# Reading an Interface One Change at a Time: A Minibinder on an Archaeal PUA-like Domain

The surface covered by this binder was a mixed one: a greasy patch, a strand whose backbone was open to hydrogen bonding, and a scatter of positively charged side chains around them. It belonged to the RNA-binding PUA-like domain of an archaeal rRNA small subunit methyltransferase F protein. The binder was a 94-residue helical minibinder. Every structure and every binding outcome described here was computed by a model; none was measured in a laboratory.

Target sequence: MQKLKALNSRELKELYKELERFGFNGKLDCIVLLSSKDKLYLLSRDYEKLDVSSLRINNKGMYFGKKEKDGLRLSIEGSQIINATKNVVELDKEGMEKWVSGSDVDFNHDTGYVIVKYGKDVLGCGRIVDNKLRNMVPKERRIKELVSARI

Starting binder sequence: GKFKKLFKQFIKLLIEAAKQGLVSLNEYFRFLEQADDIEDDDDEIVGSKELLELAKELIKAMGKNSPKDDKDFKKIKKKLKKLEKMIKELIKSQ

Predicted complex (target, then binder):
Amino acid sequence: MQKLKALNSRELKELYKELERFGFNGKLDCIVLLSSKDKLYLLSRDYEKLDVSSLRINNKGMYFGKKEKDGLRLSIEGSQIINATKNVVELDKEGMEKWVSGSDVDFNHDTGYVIVKYGKDVLGCGRIVDNKLRNMVPKERRIKELVSARI
Amino acid sequence: GKFKKLFKQFIKLLIEAAKQGLVSLNEYFRFLEQADDIEDDDDEIVGSKELLELAKELIKAMGKNSPKDDKDFKKIKKKLKKLEKMIKELIKSQ
């Protein structure tokens, strides 16, 4: 089991600064836990106060994001909880297909972490460097070919 | 170990579900993120319990997106139920 610690006031202030980059100016009404792998988890003092569409919540709380050396990489649930409105990139169909298959996507945008969307669907958090959206999906988990029109 | 084998089977079934359109792209990537988080934990007992719940959640998500008699749904559901059984046996054998 990973060791988790609650963020102190200074760490929370730094987190809220990073969340402002995604357009969040509210408050997380929960305990924020940090793992030894720099992963952030939200633990509700009362689950009914979190508007989560999570597939599950583990004993560490809900995975919220990861602190990277060059910014904050939000989880899909994290980006939806804060209702991200800044640094959100919209892919067209060709871009979505590249993202799902693990290819980089040309995208004119400032360097940094962005929330990747296709239509109404959040697909993950990517990083833009030199106008290229870099894929963060591990190679063995990429879908090279889509079969169904439901996607 | 046994956990890694079952974990790989879950990933294979998740990819198959996405390819068949039984989960949305959003759901697929959410399942992937949760699976990655499970894999990062060194505690295989905790990981096995979390993987079992994730398998149940995948069946639930596919069921919401598909008719009950959908051929692909039935096939993948059967394989996930078999995986659930194997995970439960791993948990007992610890």
């Amino acid at each position: 089991m990973q060791k988790l610690k609650a963020l102190n006031s200074r760490e929370l202030k730094e987190l809220y600064k990073e969340l402002e980059r995604f357009g969040f100016n509210g408050k997380l009404d929960c305990i924020v836990l940090l793992s030894s792998k720099d992963k952030l988890y939200l633990l509700s003092r009362d689950y009914e106060k979190l508007d989560v569409s999570s597939l599950r919540i583990n004993n560490k709380g809900m995975y919220f994001g990861k602190k990277e050396k060059d910014g904050l990489r939000l989880s899909i649930e994290g980006s939806q909880i804060i209702n991200a409105t800044k640094n959100v990139v919209e892919l067209d169909k060709e871009g979505m297909e590249k993202w799902v298959s693990g290819s980089d996507v040309d995208f004119n945008h400032d360097t940094g972490y962005v929330i990747v969307k296709y239509g109404k669907d959040v697909l993950g958090c990517g990083r833009i460097v030199d106008n290229k959206l870099r894929n963060m999906v591990p190679k063995e988990r990429r879908i090279k070919e889509l079969v169904s029109a439901r996607i | 170990g046994k956990f890694k084998k079952l974990f790989k089977q879950f990933i294979k079934l998740l990819i198959e579900a996405a390819k068949q359109g039984l989960v949305s792209l959003n759901e697929y990537f959410r399942f992937l993120e949760q699976a990655d988080d499970i894999e990062d934990d060194d505690d295989e007992i905790v990981g096995s319990k979390e993987l079992l719940e994730l398998a149940k959640e995948l069946i639930k998500a596919m069921g919401k997106n598909s008719p009950k008699d959908d051929k692909d749904f039935k096939k993948i559901k059967k394989k996930l139920k078999k995986l659930e059984k194997m995970i439960k046996e791993l948990i007992k054998s610890q």

In the starting model, binder helix 2 did most of the work. Its Leu25 and Phe29 lay against target Trp99, Val100 and Leu123, while its acidic residues Asp36, Asp37, Glu39 and Asp40 faced target Lys39 and Arg141. Helix 1 ran alongside, near target Arg141 and Ile143. Each variant below was built on the incumbent, the best design up to that point.

## 1. p.Glu33Tyr

Binder Glu33, in helix 2, lay against target Ser75 and Ile76, and its side chain hydrogen-bonded to the backbone of Ile76. It also sat near target Glu77, a like charge. The change put a large aromatic ring there.

The affinity conferred by p.Glu33Tyr was predicted to trail that of the incumbent by a wide margin, so the starting design stayed in place. Tyr33 touched target Ile76, Gly124 and Val137, and its side chain bonded to the backbone of Leu123 instead. Losing the Ile76 hydrogen bond was a likely part of the cost.

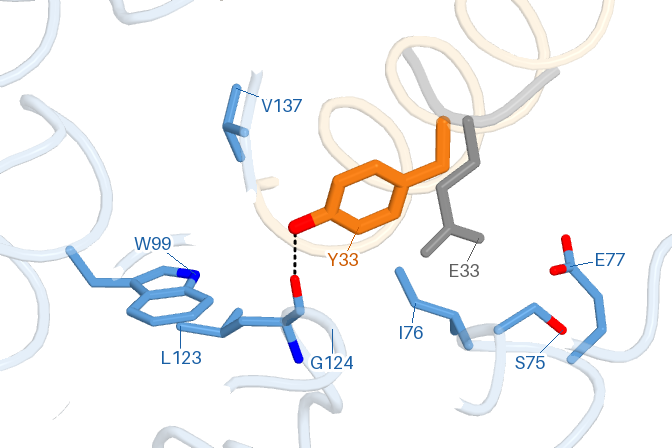
Close-up of p.Glu33Tyr, with the old side chain in gray, the new one in orange and target residues, including Ser75, Ile76, Glu77 and Leu123, in blue. The close-ups each come from a single predicted structure, whose polar contacts are dashed; a bond that most other predictions lack is treated as absent in the text.

## 2. p.Asn26Thr

Binder Asn26, near the start of helix 2, rested against target Asp121, and its side chain hydrogen-bonded to the backbone of Val122. Threonine is also compact and polar, but carries a hydroxyl in place of an amide.

Under p.Asn26Thr, predicted affinity for the target went up, and the variant became the incumbent. Thr26 kept the side-chain bond to the Val122 backbone and added two to Asp121, one from its backbone and one from its side chain. Those added bonds probably outweighed the loss of a salt bridge between binder Arg30 and target Glu77.

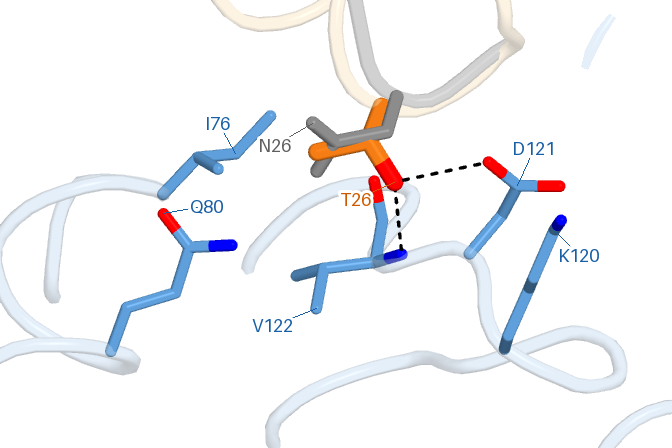
Close-up of p.Asn26Thr beside target Ile76, Gln80, Lys120, Asp121 and Val122.

## 3. p.Lys19Glu

Binder Lys19, in helix 1, lay against target Ile143 and shared a backbone-to-backbone hydrogen bond with Val147. The change reversed its charge.

Introducing p.Lys19Glu gave about the same predicted binding, and the incumbent was kept. Glu19 held both earlier contacts, and its side chain gained hydrogen bonds to the backbone of target Lys144 and Glu145. Placing a negative charge beside Glu145 may have offset that gain.

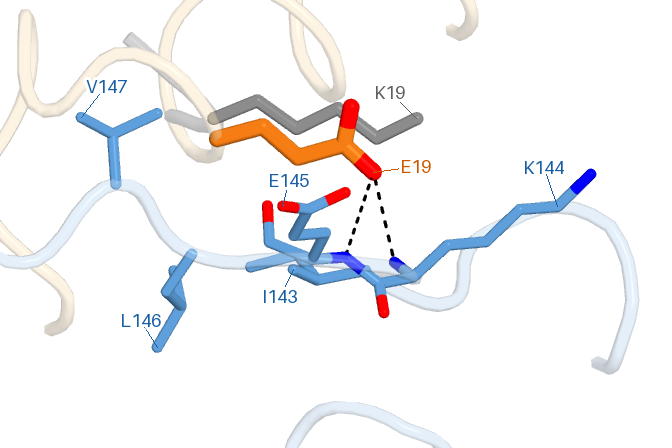
Close-up of p.Lys19Glu with target Ile143, Lys144, Glu145, Leu146 and Val147.

## 4. p.Glu33Lys

This variant returned to binder Glu33, still in contact with target Ser75 and Ile76 and bonded to the Ile76 backbone. Lysine would bring a positive charge close to target Glu77.

The predicted effect of p.Glu33Lys on affinity was strongly detrimental, and the incumbent stood. Lys33 did lie against Glu77, but the bond to Ile76 was gone and the whole binder sat differently on the target. Ile11 and Ile15 left Arg141, and Lys19 traded its backbone bond with Val147 for a salt bridge with Glu145. The opposite charge near Glu77 evidently did not make up for what was lost.

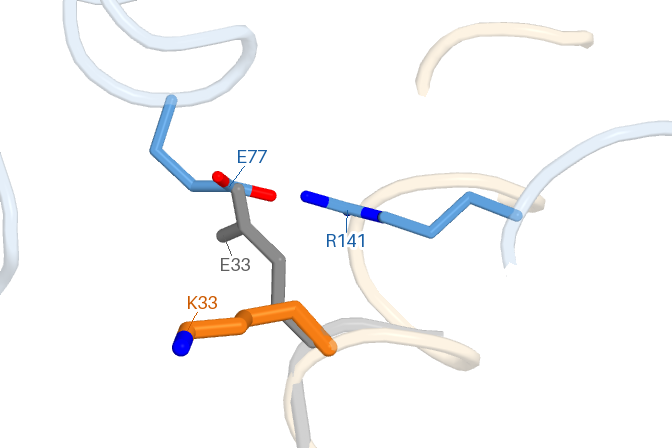
Close-up of p.Glu33Lys, with the old binder laid onto the new pose, near target Glu77 and Arg141.

## 5. p.Thr26Ala/p.Glu33Arg/p.Asp70Glu

Three binder positions changed together. Thr26 held its bonds to target Asp121 and Val122, Glu33 held the Ile76 backbone, and Asp70, in a loop, formed a salt bridge with target Arg150. Alanine removed a hydroxyl, arginine reversed a charge, and glutamate lengthened an acid.

Against the target, this variant was predicted to perform far worse than the incumbent, which remained. The model could not place the altered residues reliably, so there were no new contacts to interpret, and the blame cannot be divided among the three changes.

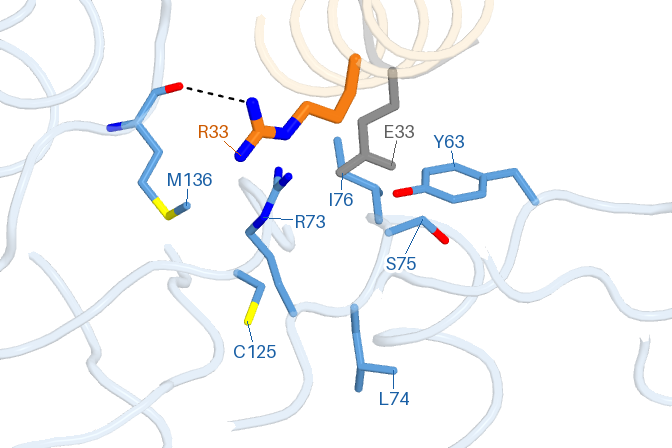
Close-up of p.Glu33Arg from this variant, with target Tyr63, Arg73, Leu74, Ser75, Ile76, Cys125 and Met136.

## 6. p.Lys19Glu/p.Gln34Asn/p.Val46Gln

Binder Lys19 again lay against target Ile143, with its backbone bonded to Val147. Gln34, in helix 2, only grazed target Glu77, and Val46, in helix 3, had no lasting contact.

The affinity conferred by the three changes was predicted to roughly equal that of the incumbent, which was retained. Glu19 kept its old contacts, reached Glu145 and bonded through its side chain to the Lys144 backbone. Neither Asn34 nor Gln46 held a stable contact, which may be why so little changed.

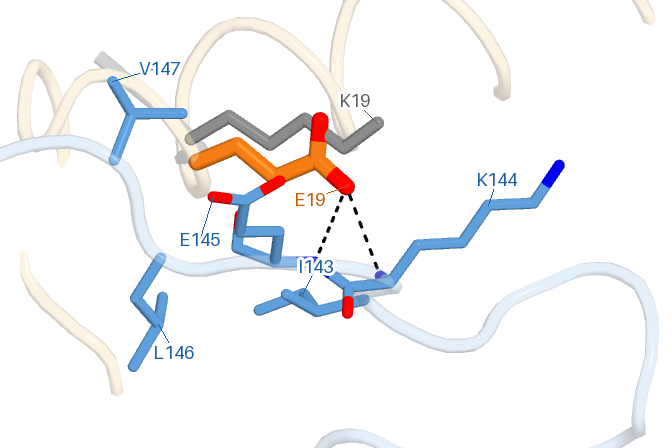
Close-up of p.Lys19Glu from this variant, with target Ile143, Lys144, Glu145, Leu146 and Val147.

## 7. p.Phe29Asn

Binder Phe29, in the middle of helix 2, was buried against target Ile76, Trp99, Val100, Leu123 and Val137. The change replaced its ring with a small polar amide.

Under p.Phe29Asn, predicted affinity went down, and the incumbent held its place. Asn29 made only slight contact with Ile76. Nearby, Leu25 lost Met96 and the Gln20 backbone lost its bond to Arg150. A small polar side chain was probably a poor replacement for an aromatic one in so greasy a pocket.

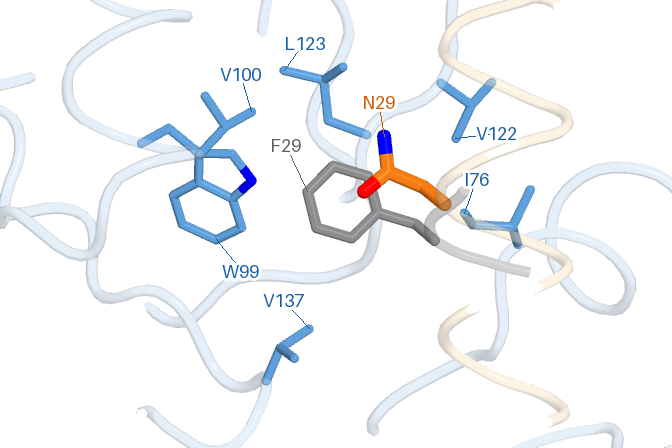
Close-up of p.Phe29Asn with target Ile76, Trp99, Val100, Val122, Leu123 and Val137.

## 8. p.Asp70Ser

Binder Asp70, in a loop, formed a salt bridge with target Arg150. Serine is smaller and uncharged.

Introducing p.Asp70Ser produced little or no shift in predicted binding, and the incumbent was unchanged. Ser70 made no lasting contact with the target, so the salt bridge disappeared at almost no predicted cost. It probably contributed little in this setting.

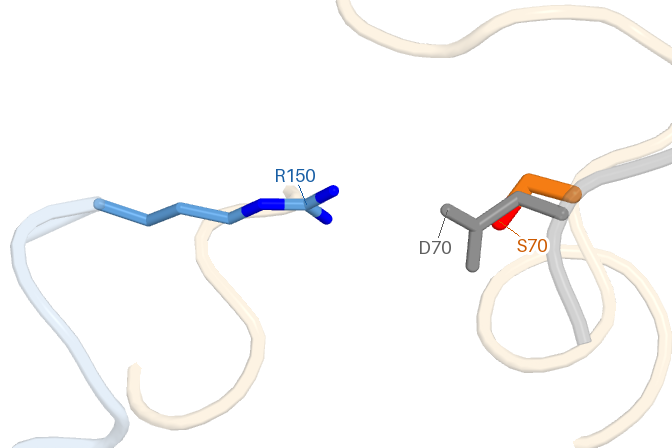
Close-up of p.Asp70Ser with target Arg150.

## 9. p.Ile11Thr

Binder Ile11, in helix 1, rested against target Arg141. Threonine is similar in size but more polar.

Almost no effect on affinity was predicted for p.Ile11Thr, and the incumbent remained. Thr11 still rested against Arg141. Preserving that contact with a side chain of similar size probably explains the small difference.

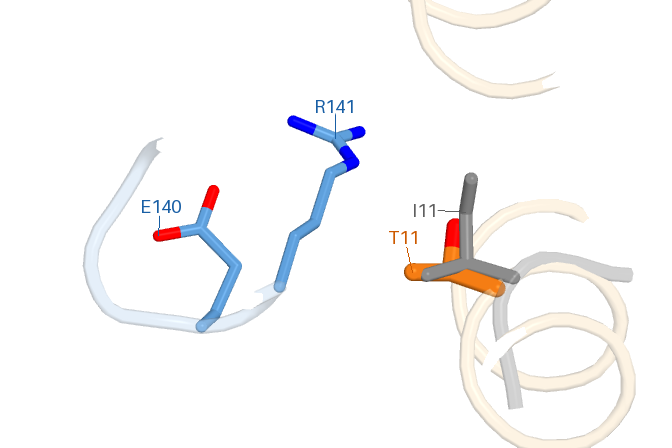
Close-up of p.Ile11Thr with target Glu140 and Arg141.

## 10. p.Leu32Val

Binder Leu32, in helix 2, also touched target Arg141. Valine is slightly smaller and equally nonpolar.

Against the target, the p.Leu32Val variant was predicted to perform better than the incumbent and took its place. Val32 kept the contact with Arg141. Elsewhere, binder Asp40 gained a salt bridge with target Lys37, while Ile15 lost Arg141. These contacts do not clearly account for the gain.

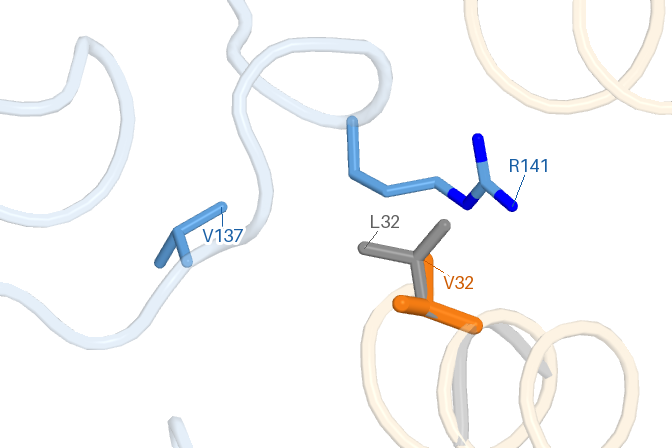
Close-up of p.Leu32Val with target Val137 and Arg141.

## 11. p.Asp72Ser

Binder Asp72, in helix 4, formed a salt bridge with target Arg150, as did neighboring Asp70. The change removed one of the two charges.

The affinity conferred by p.Asp72Ser was predicted to be about equal to that of the incumbent, which stayed. Ser72 made only glancing contact with Arg150, and binder Leu22 moved off that residue. Asp41 gained a side-chain bond to the backbone of target Gln2. Asp70 may have been enough to satisfy Arg150.

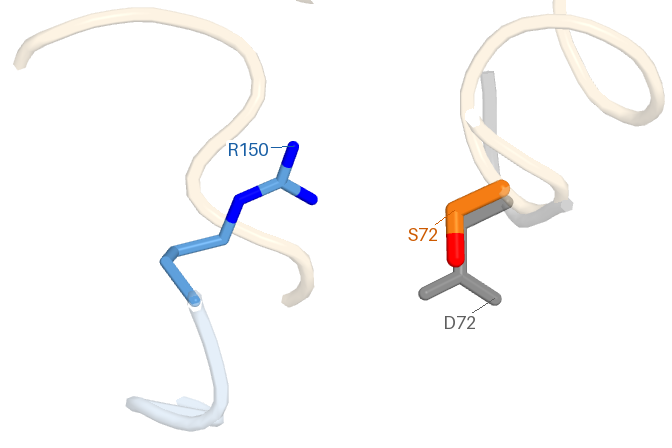
Close-up of p.Asp72Ser with target Arg150.

## 12. p.Val23Tyr/p.Gln34Asn/p.Ser66Ala

All three binder residues began with marginal contacts: Val23, in a loop, with target Ile151; Gln34, in helix 2, with Glu77; and Ser66, in another loop, with Arg150.

Under the three changes together, predicted affinity went up, and all three joined the incumbent. Asn34 now lay against target Arg56, while Tyr23 and Ala66 had no stable contact. Arg30 regained its salt bridge with Glu77, and Glu33 reached Tyr63. These contacts may have helped, but no variant separated the three changes.

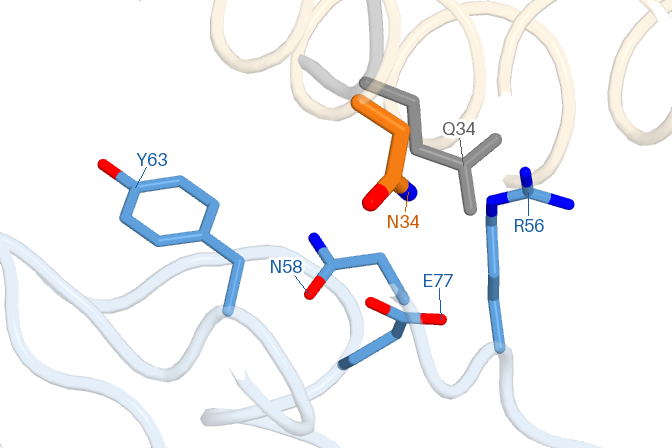
Close-up of p.Gln34Asn from this variant, with target Arg56, Asn58, Tyr63 and Glu77.

## 13. p.Asn34Asp/p.Asp36Pro/p.Asp70Lys

Binder Asn34 lay against target Arg56, Asp36 formed a salt bridge with Arg141, and Asp70 formed one with Arg150. The changes added an acid, put a proline within helix 2 and reversed a loop charge.

Introducing all three gave a large predicted decline in binding, and the incumbent was kept. The model gave no dependable placement for the new residues. Proline tends to disrupt helices and may have contributed, but the changes were never tested apart.

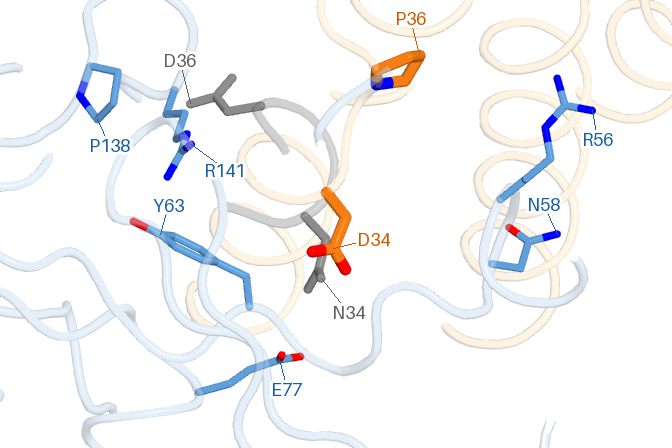
Close-up of p.Asn34Asp and p.Asp36Pro with target Arg56, Asn58, Tyr63, Glu77, Pro138 and Arg141.

## 14. p.Leu25Asn

Binder Leu25, at the start of helix 2, lay against target Met96, Asp121 and Leu123, and its backbone hydrogen-bonded to Asp121. Asparagine is close in size but polar.

The predicted effect of p.Leu25Asn on affinity was strongly detrimental, and the incumbent stayed. The binder shifted on the target. Asn25 touched Leu146, and its side chain bonded to the Val147 backbone, while Thr26 lost its backbone bond to Asp121 and its side-chain bond to the Val122 backbone. A polar group was probably a poor match for the greasy surface that Leu25 had covered.

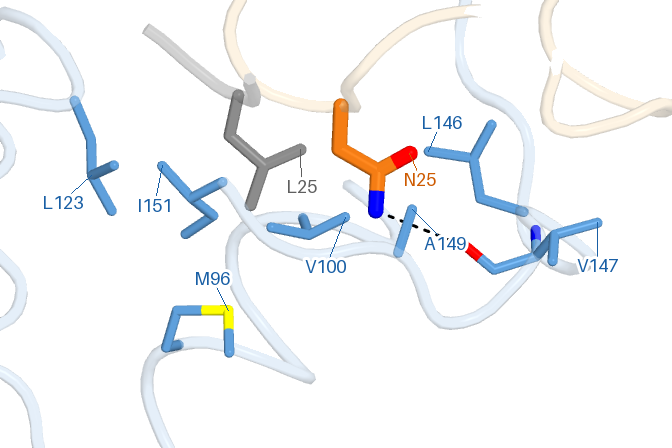
Close-up of p.Leu25Asn with target Met96, Val100, Leu123, Leu146, Val147, Ala149 and Ile151.

## 15. p.Leu25Tyr/p.Val32Met/p.Asp70Ile

Binder Leu25 held the contacts just described, Val32 touched target Arg141, and Asp70 bridged to Arg150. All three replacements were bulkier than the residues they replaced.

Against the target, this variant was predicted to perform far worse than the incumbent, which remained. Tyr25 touched Met96, Val100 and Leu146, Met32 stayed on Arg141, and Ile70 had no stable contact. The backbone bonds from positions 25 and 26 to Asp121 were lost. Tyrosine's bulk may have contributed, but the three effects cannot be separated.

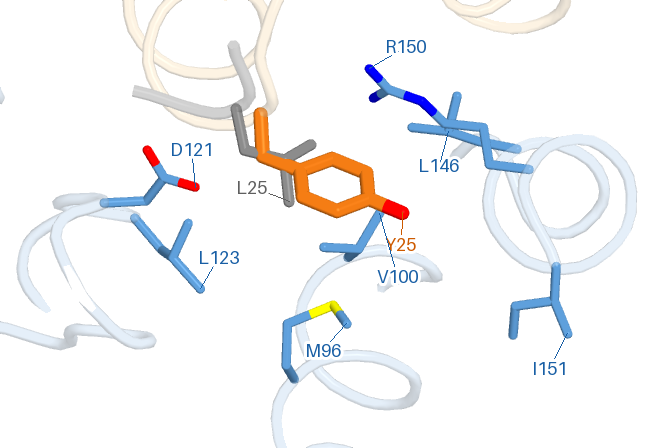
Close-up of p.Leu25Tyr from this variant, with target Met96, Val100, Asp121, Leu123, Leu146, Arg150 and Ile151.

## 16. p.Thr26Gln

Binder Thr26 hydrogen-bonded to target Asp121 through both backbone and side chain, and to the Val122 backbone through its side chain. Glutamine is polar too, but longer.

The affinity conferred by p.Thr26Gln was predicted to trail that of the incumbent by a wide margin, so the incumbent stood. Gln26 kept the side-chain bond to the Val122 backbone and lay against Asp121 and Val122, but both bonds to Asp121 were gone. Its extra length was probably unfavorable here.

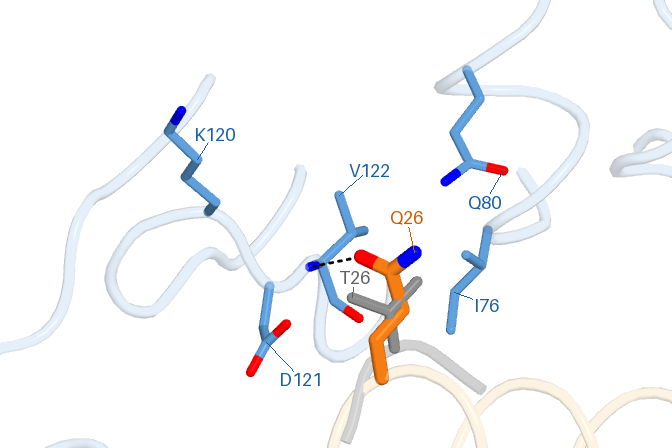
Close-up of p.Thr26Gln with target Ile76, Gln80, Lys120, Asp121 and Val122.

## The best design and what this target wants

The best design overall was the incumbent from section 12. It carried p.Val23Tyr, p.Asn26Thr, p.Leu32Val, p.Gln34Asn and p.Ser66Ala, and its predicted binding was far better than that of the starting design.

Best binder sequence: GKFKKLFKQFIKLLIEAAKQGLYSLTEYFRFVENADDIEDDDDEIVGSKELLELAKELIKAMGKNAPKDDKDFKKIKKKLKKLEKMIKELIKSQ

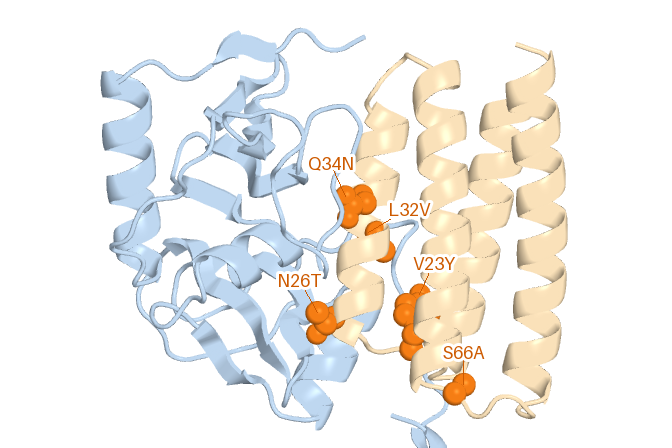
The whole complex, with the target in pale blue, the binder in pale orange and the side chains that differ from the start shown as orange spheres.

The predictions favored a binder whose helix 2 carried the interface. Position 25 wanted leucine against target Met96 and Leu123: asparagine was far worse, as was tyrosine, though only in company. Position 29 wanted an aromatic side chain among Ile76, Val100, Leu123 and Val137, where asparagine fell short.

Position 26 favored a compact side chain able to hydrogen-bond at Asp121 and Val122. Threonine surpassed asparagine, and the longer glutamine was far worse. Position 33 favored glutamate, bonded to the Ile76 backbone. Tyrosine and lysine each cost a great deal, and arginine appeared only in a failed combination. At position 32, valine surpassed leucine beside Arg141, for reasons the contacts left unclear.

Acids at positions 36, 37, 39 and 40 suited the basic target residues Lys39 and Arg141 in the model, but only position 36 was altered, and never alone. Asparagine at 34 belonged to one combination that improved and one that did not, so its own value is unsettled. Positions 11, 19, 70 and 72 each tolerated a single substitution with little predicted change.

The predictions therefore advise against polar replacements at 25 and 29, extra length at 26, and loss of the glutamate at 33. Proline within helix 2 is best treated with caution, since its own effect was never isolated.